# Mutations in a helical minibinder designed against the PNKP phosphatase domain

The starting design is a 74-residue minibinder that rests two helices against a polynucleotide kinase (PNKP) phosphatase domain-containing protein.

Target sequence: MFVIFDLDGTLADVDHRRHLVNGPRPDWPSFYRSCVSDSPKHEVIGALKAHLKAGHRVEIWSGRSDEVRAHTHDWLEEHGIDPSLLTRMRDARDFTPDHILKRNWLMACDARPDAVYDDRNKVVDMWRAEGIPCFQVAPGDF

Starting design: MTEEERREARNFRAAMRFLERLLDEIERARDPEEREALIAVFRTLLEAVARALEEEGEDEGFRAEYEDLRRRLR

On binder helix 1, F18 lies among target M1, V3, D114, A115 and F135, while R21 forms a salt bridge with target D114 and E25 hydrogen-bonds to target H56. On helix 2, A37, L38 and V41 cover target A47, A50 and A54, E33 pairs with target K53, and L45 meets target Y117 and F135.

All structures and outcomes here are computed, and no binding was measured. Each variant is compared with the parent sequence, the best design up to that point. Residues belong to the binder unless marked as the target's.

## T44I

Bearing the T44I substitution, the binder is predicted to bind the target more strongly. On helix 2, T44 touches target F142, whereas I44 lies against target V137. A salt bridge also appears between D31 and target K53. Isoleucine replaces threonine's hydroxyl with hydrocarbon, which plausibly suits a valine neighbor. T44I enters the parent sequence.

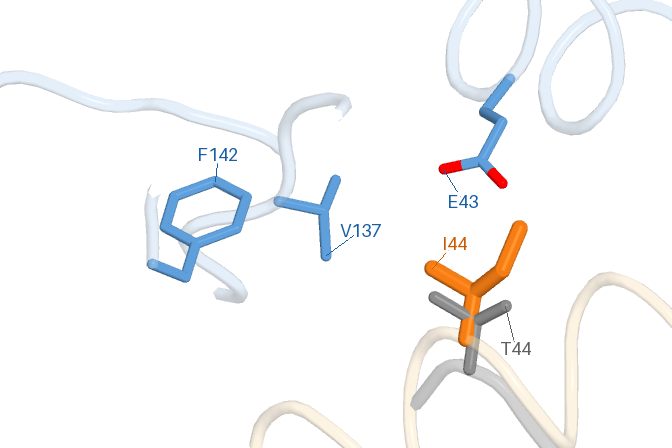
T44I near target E43, V137 and F142, with the old side chain in gray, the new one in orange and target residues in blue. Dashes in these pictures mark polar contacts in a single prediction; the text follows the consensus of the predictions, so the two can differ.

## A48F

The modeled complex between the target and the A48F variant is less tight than that of the parent sequence. A48, on helix 2, only grazes target F135, Q136 and V137, while F48 reaches target E43, Y117 and V137. Elsewhere, the D31 salt bridge breaks and V41 leaves target A47, so fitting the ring into this sequence may cost more than it gains. The parent sequence stands.

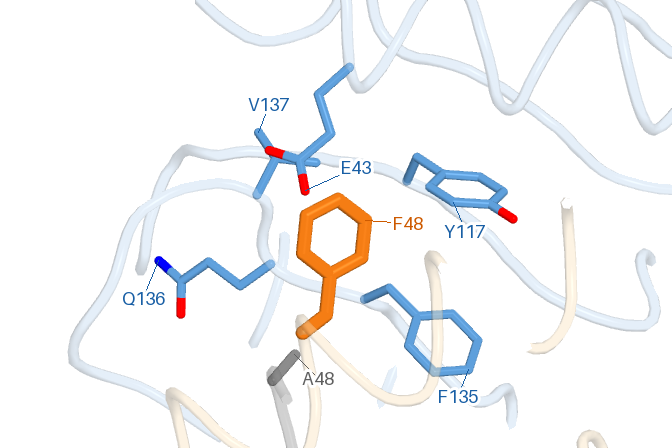
A48F with target E43, Y117, F135, Q136 and V137.

## N11D + E36A

The N11D + E36A variant brings neither gain nor loss in predicted binding. Position 11 on helix 1 touches target R128 as either asparagine or aspartate, with no salt bridge from the added charge. Position 36 on helix 2 has no persistent target contact before or after. Neither mutation is retained.

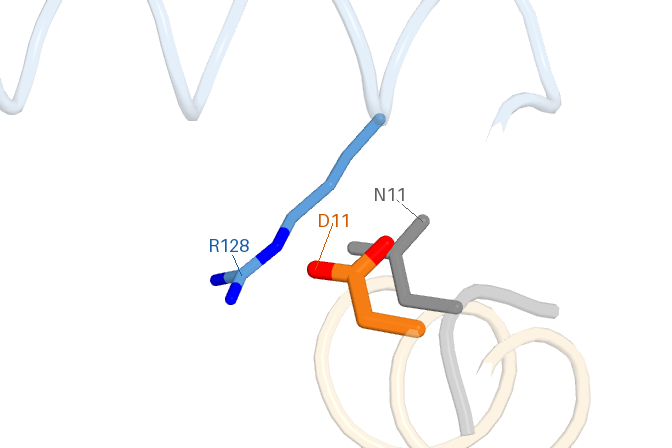
N11D beside target R128.

## E34R

E34R probably leaves the binder holding the target less tightly, according to the model. E34, on helix 2, lies against target K53 and A54. R34 hydrogen-bonds to the backbone of target A54 but leaves target K53, and the D31 salt bridge to that lysine disappears. A positive charge may be unwelcome so near a lysine. E34 stays.

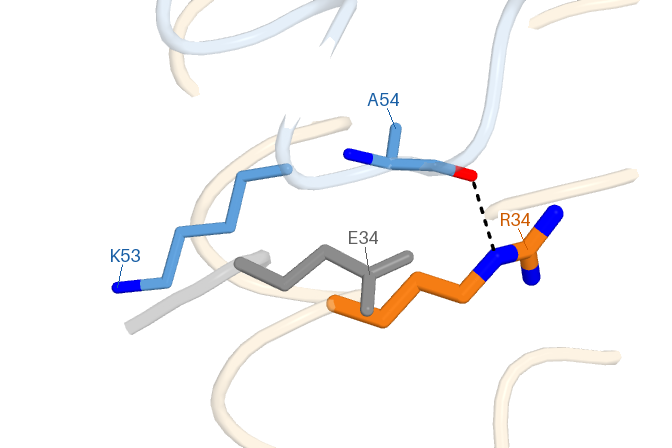
E34R with target K53 and A54.

## L38A

Next to the parent sequence, the L38A variant is predicted to bind the target worse. L38 on helix 2 covers target A50 and A54, but alanine scarcely reaches the latter. A37 and V41 pick up contacts nearby, while R21 and E25 lose target M1. A surface of small alanines likely needs the binder to supply the bulk, and L38 is kept.

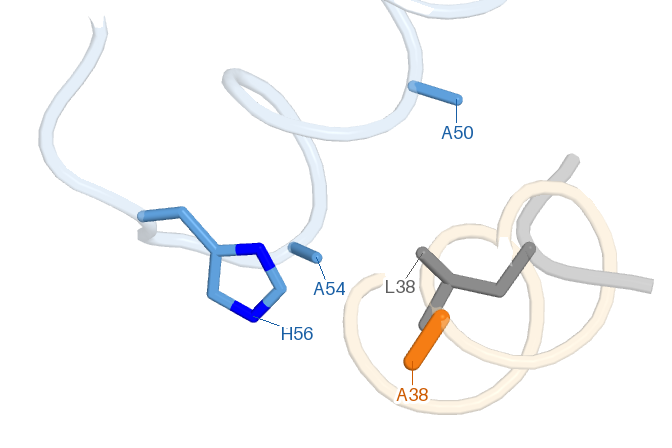
L38A with target A50, A54 and H56.

## V49W

The mutation modeled here is V49W, and it appears to impair binding. V49 on helix 2 just brushes target F135, and the much larger tryptophan finds no lasting contact with the target. Its bulk adds nothing to the interface, though the contacts do not explain the decline. V49 remains.

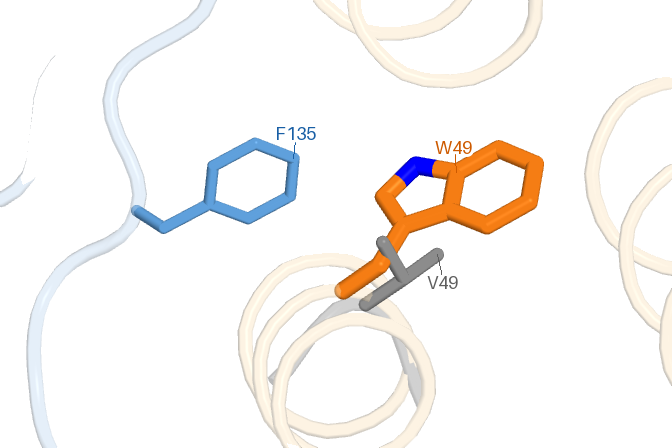
V49W near target F135.

## L45R

With the L45R substitution, the binder is expected to bind the target far less strongly. L45 sits on helix 2 against the aromatic rings of target Y117 and F135, and with arginine the model cannot place the binder reliably. The cost of burying a charge in this largely nonpolar patch is a likely cause. The variant is discarded.

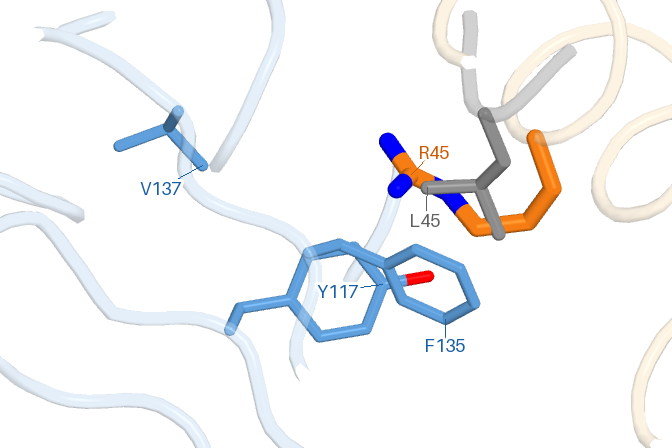
L45R with target Y117, F135 and V137.

## N11D + E34R

The complex with the N11D + E34R variant is computed to be looser than that of the parent sequence. D11 still touches target R128. R34 again trades contact with target K53 for a hydrogen bond to the backbone of target A54, and the D31 salt bridge is again lost. E34R alone behaves similarly, so it probably accounts for the result. Neither mutation is kept.

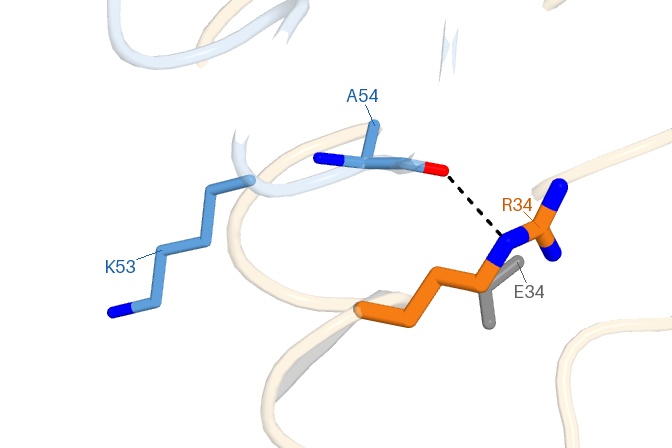
E34R with target K53 and A54, the old binder superimposed on the new pose.

## E8Q + A40F

The E8Q + A40F variant is a keeper, with better predicted binding. Position 8 on helix 1 makes no stable target contact as either residue. On helix 2, A40 makes none either, but F40 lies over target G46 and A47, whose minimal side chains leave room for a ring. R21 also packs against target D114 and V41 against target H51, while the D31 salt bridge is lost. The ring is the more visible change, but this variant cannot divide the credit. Both mutations join T44I in the parent sequence.

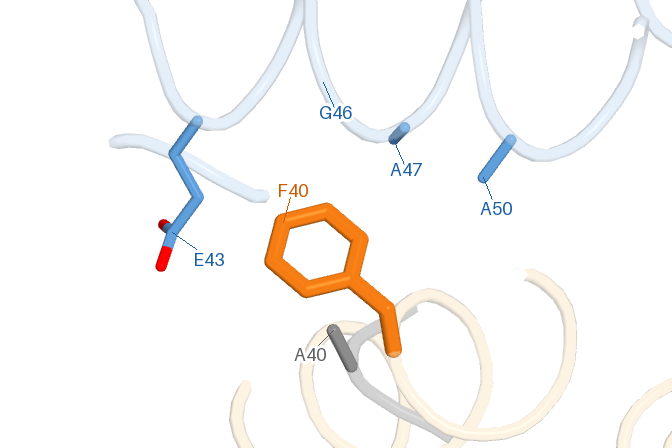
A40F with target E43, G46, A47 and A50.

## L38I + L45M

In the prediction, L38I + L45M leaves the binder holding the target much less tightly. Both helix 2 positions keep their partners: I38 touches target A54, and M45 touches target Y117 and F135. However, A15 loses target F135 and F40 loses target A47. Side-chain shape may matter as well as hydrophobicity, although the contacts explain little of so large a drop and neither mutation is isolated. Both leucines stay.

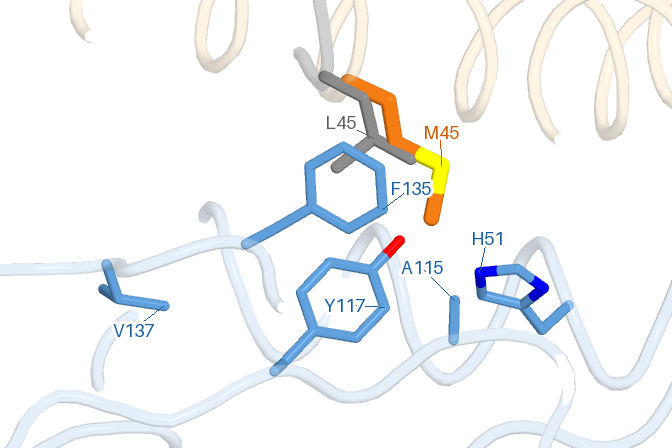
L45M with target H51, A115, Y117, F135 and V137.

## E25S + E34D

Compared with the parent sequence, the E25S + E34D variant is predicted to bind far worse. On helix 1, S25 preserves the hydrogen bond to target H56 but no longer reaches target M1, which L22 also loses. On helix 2, D34 leaves target A54 and forms a salt bridge with target K53, while E33 loses its own. Shortening both side chains thus seems to sacrifice packing while merely relocating an ion pair. The individual effects are unresolved, and the variant is set aside.

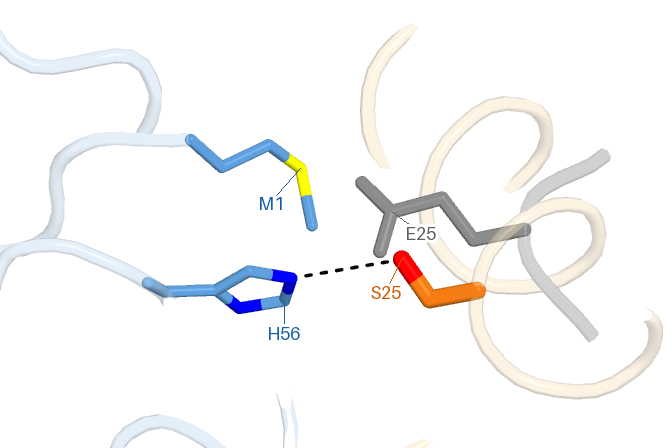
E25S with target M1 and H56.

## L45K

L45K is modeled in this case, and it appears to impair binding severely. Where leucine rests on target Y117 and F135, lysine yields no dependable binding pose. This echoes L45R and strengthens the inference that the aromatic patch does not tolerate a positive charge. L45 is retained.

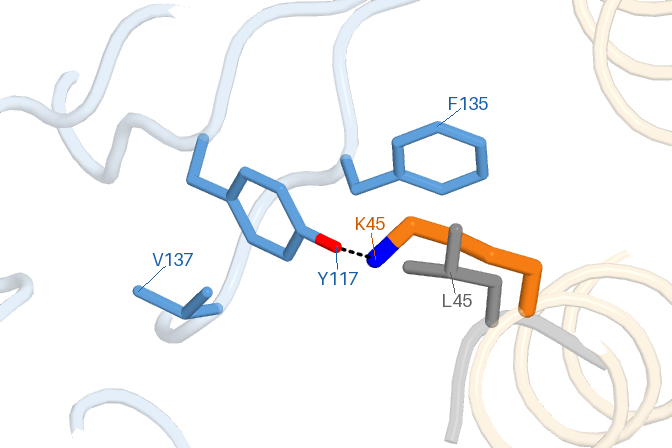
L45K with target Y117, F135 and V137.

## R21Y

Carrying R21Y, the binder is predicted to bind the target far more weakly. R21 on helix 1 lies against target M1 and D114 and forms a salt bridge with the aspartate. With tyrosine, the binder's placement becomes uncertain. A rigid, neutral ring presumably replaces neither the charge nor the flexible reach of arginine. R21 stays.

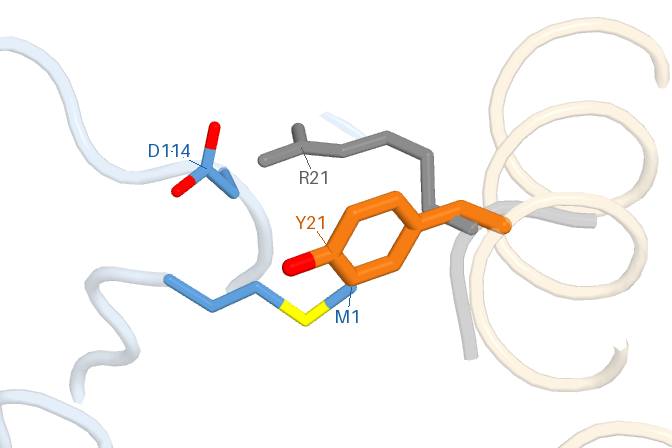
R21Y with target M1 and D114, the variant superimposed on the earlier design's pose.

## R21K + E25L

The predicted complex with the R21K + E25L variant is much less tight than that of the parent sequence. K21 keeps the salt bridge to target D114 but loses arginine's packing against that residue and target M1. L25 still touches target M1 but cannot hydrogen-bond to target H56, and the binder shifts on the target. Either mutation could be responsible, but the salt bridge alone seems insufficient to secure helix 1. Neither is carried forward.

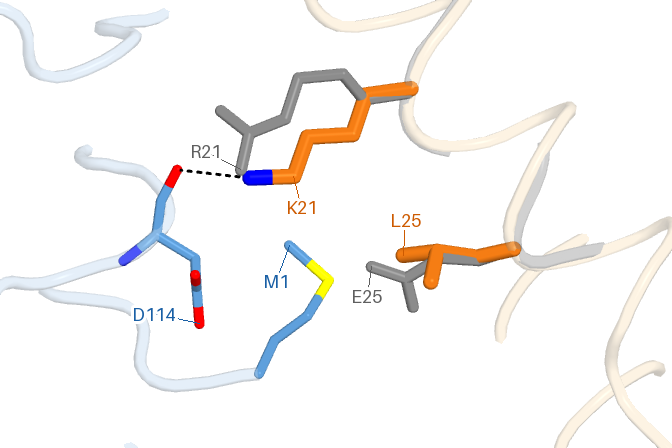
R21K + E25L with target M1 and D114, the old binder superimposed on the new pose.

## A48F

The A48F variant, now built on a parent sequence containing Q8 and F40, is one to keep, with stronger predicted binding. A48 only skims target F135 and Q136, whereas F48 settles against target Y117 and V137, this time without touching target E43. I44 gives up target V137 and F40 gives up target A47, but Q8, N11 and F12 all gain contact with target F142, the C-terminal residue.

The same mutation was unfavorable before E8Q + A40F, so its value depends on the surrounding sequence. Here it may help by letting helix 1 engage the target's tail. A48F enters the parent sequence.

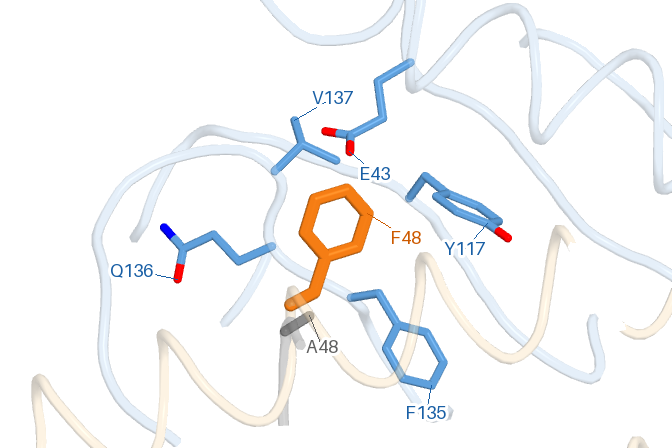
A48F with target E43, Y117, F135, Q136 and V137.

## F40K

F40K is likely, by the model, to leave the binder bound less tightly. F40 covers target G46, while K40 touches target A50 instead. Farther away, Q8 loses target F142 and E55 loses target D141. A flat ring probably suits the exposed glycine better than a flexible, charged chain does. F40 is kept.

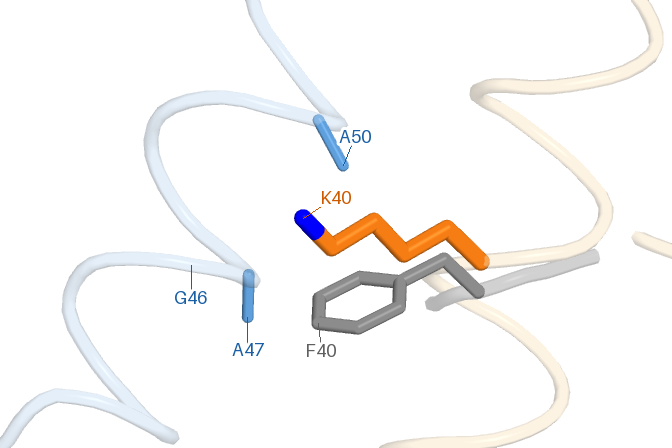
F40K with target G46, A47 and A50.

## Q8E

Relative to the parent sequence, the Q8E variant is predicted to bind worse. Q8 lies against target F142, but the restored glutamate holds no target contact, and N11 and L53 also lose that phenylalanine. Repulsion from target D141 or the terminal carboxylate is a plausible cause. This reversion isolates a benefit of glutamine in the present sequence, and Q8 stays.

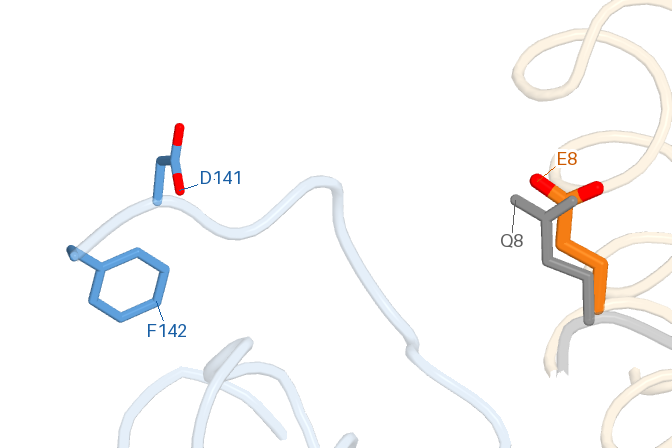
Q8E with target D141 and F142.

## The resulting design

The best design is E8Q + A40F + T44I + A48F. It has a confidently modeled interface and is predicted to bind far better than the starting design.

Final sequence: MTEEERRQARNFRAAMRFLERLLDEIERARDPEEREALIFVFRILLEFVARALEEEGEDEGFRAEYEDLRRRLR

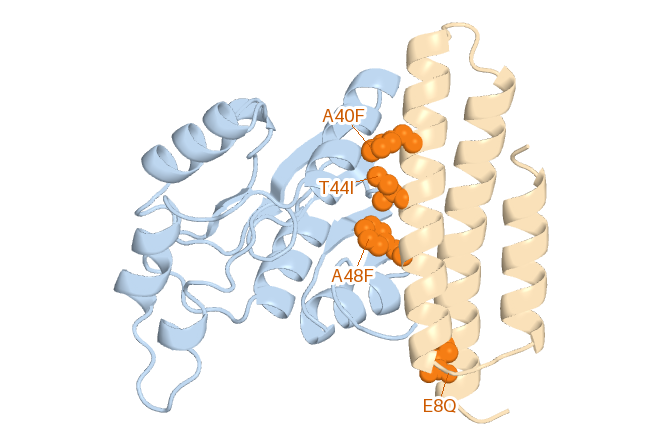
The whole final complex, with the target in pale blue, the binder in pale orange and side chains that differ from the start as orange spheres.

## What the target wants from a binder

The predictions favor a nonpolar core, with F18 and L45 on the surface around target F135, L38 over target A54, and I44 beside target E43 and A47. They favor phenylalanine at position 40 over target G46 and, once Q8 and F40 are present, at position 48 against target Y117 and V137.

At one edge, the preferred arrangement has R21 both packing and pairing with target D114, E25 reaching target M1 and H56, and glutamates at 33 and 34 near target K53. At the other, neutral Q8 joins N11, F12, A15, V49 and L53 around target F142.

The predictions disfavor positive charge at positions 34, 40 and 45, glutamate at 8, alanine at 38, tyrosine at 21 and tryptophan at 49. They also caution against the paired mutations L38I + L45M, E25S + E34D and R21K + E25L, which preserve some contacts yet greatly weaken modeled binding.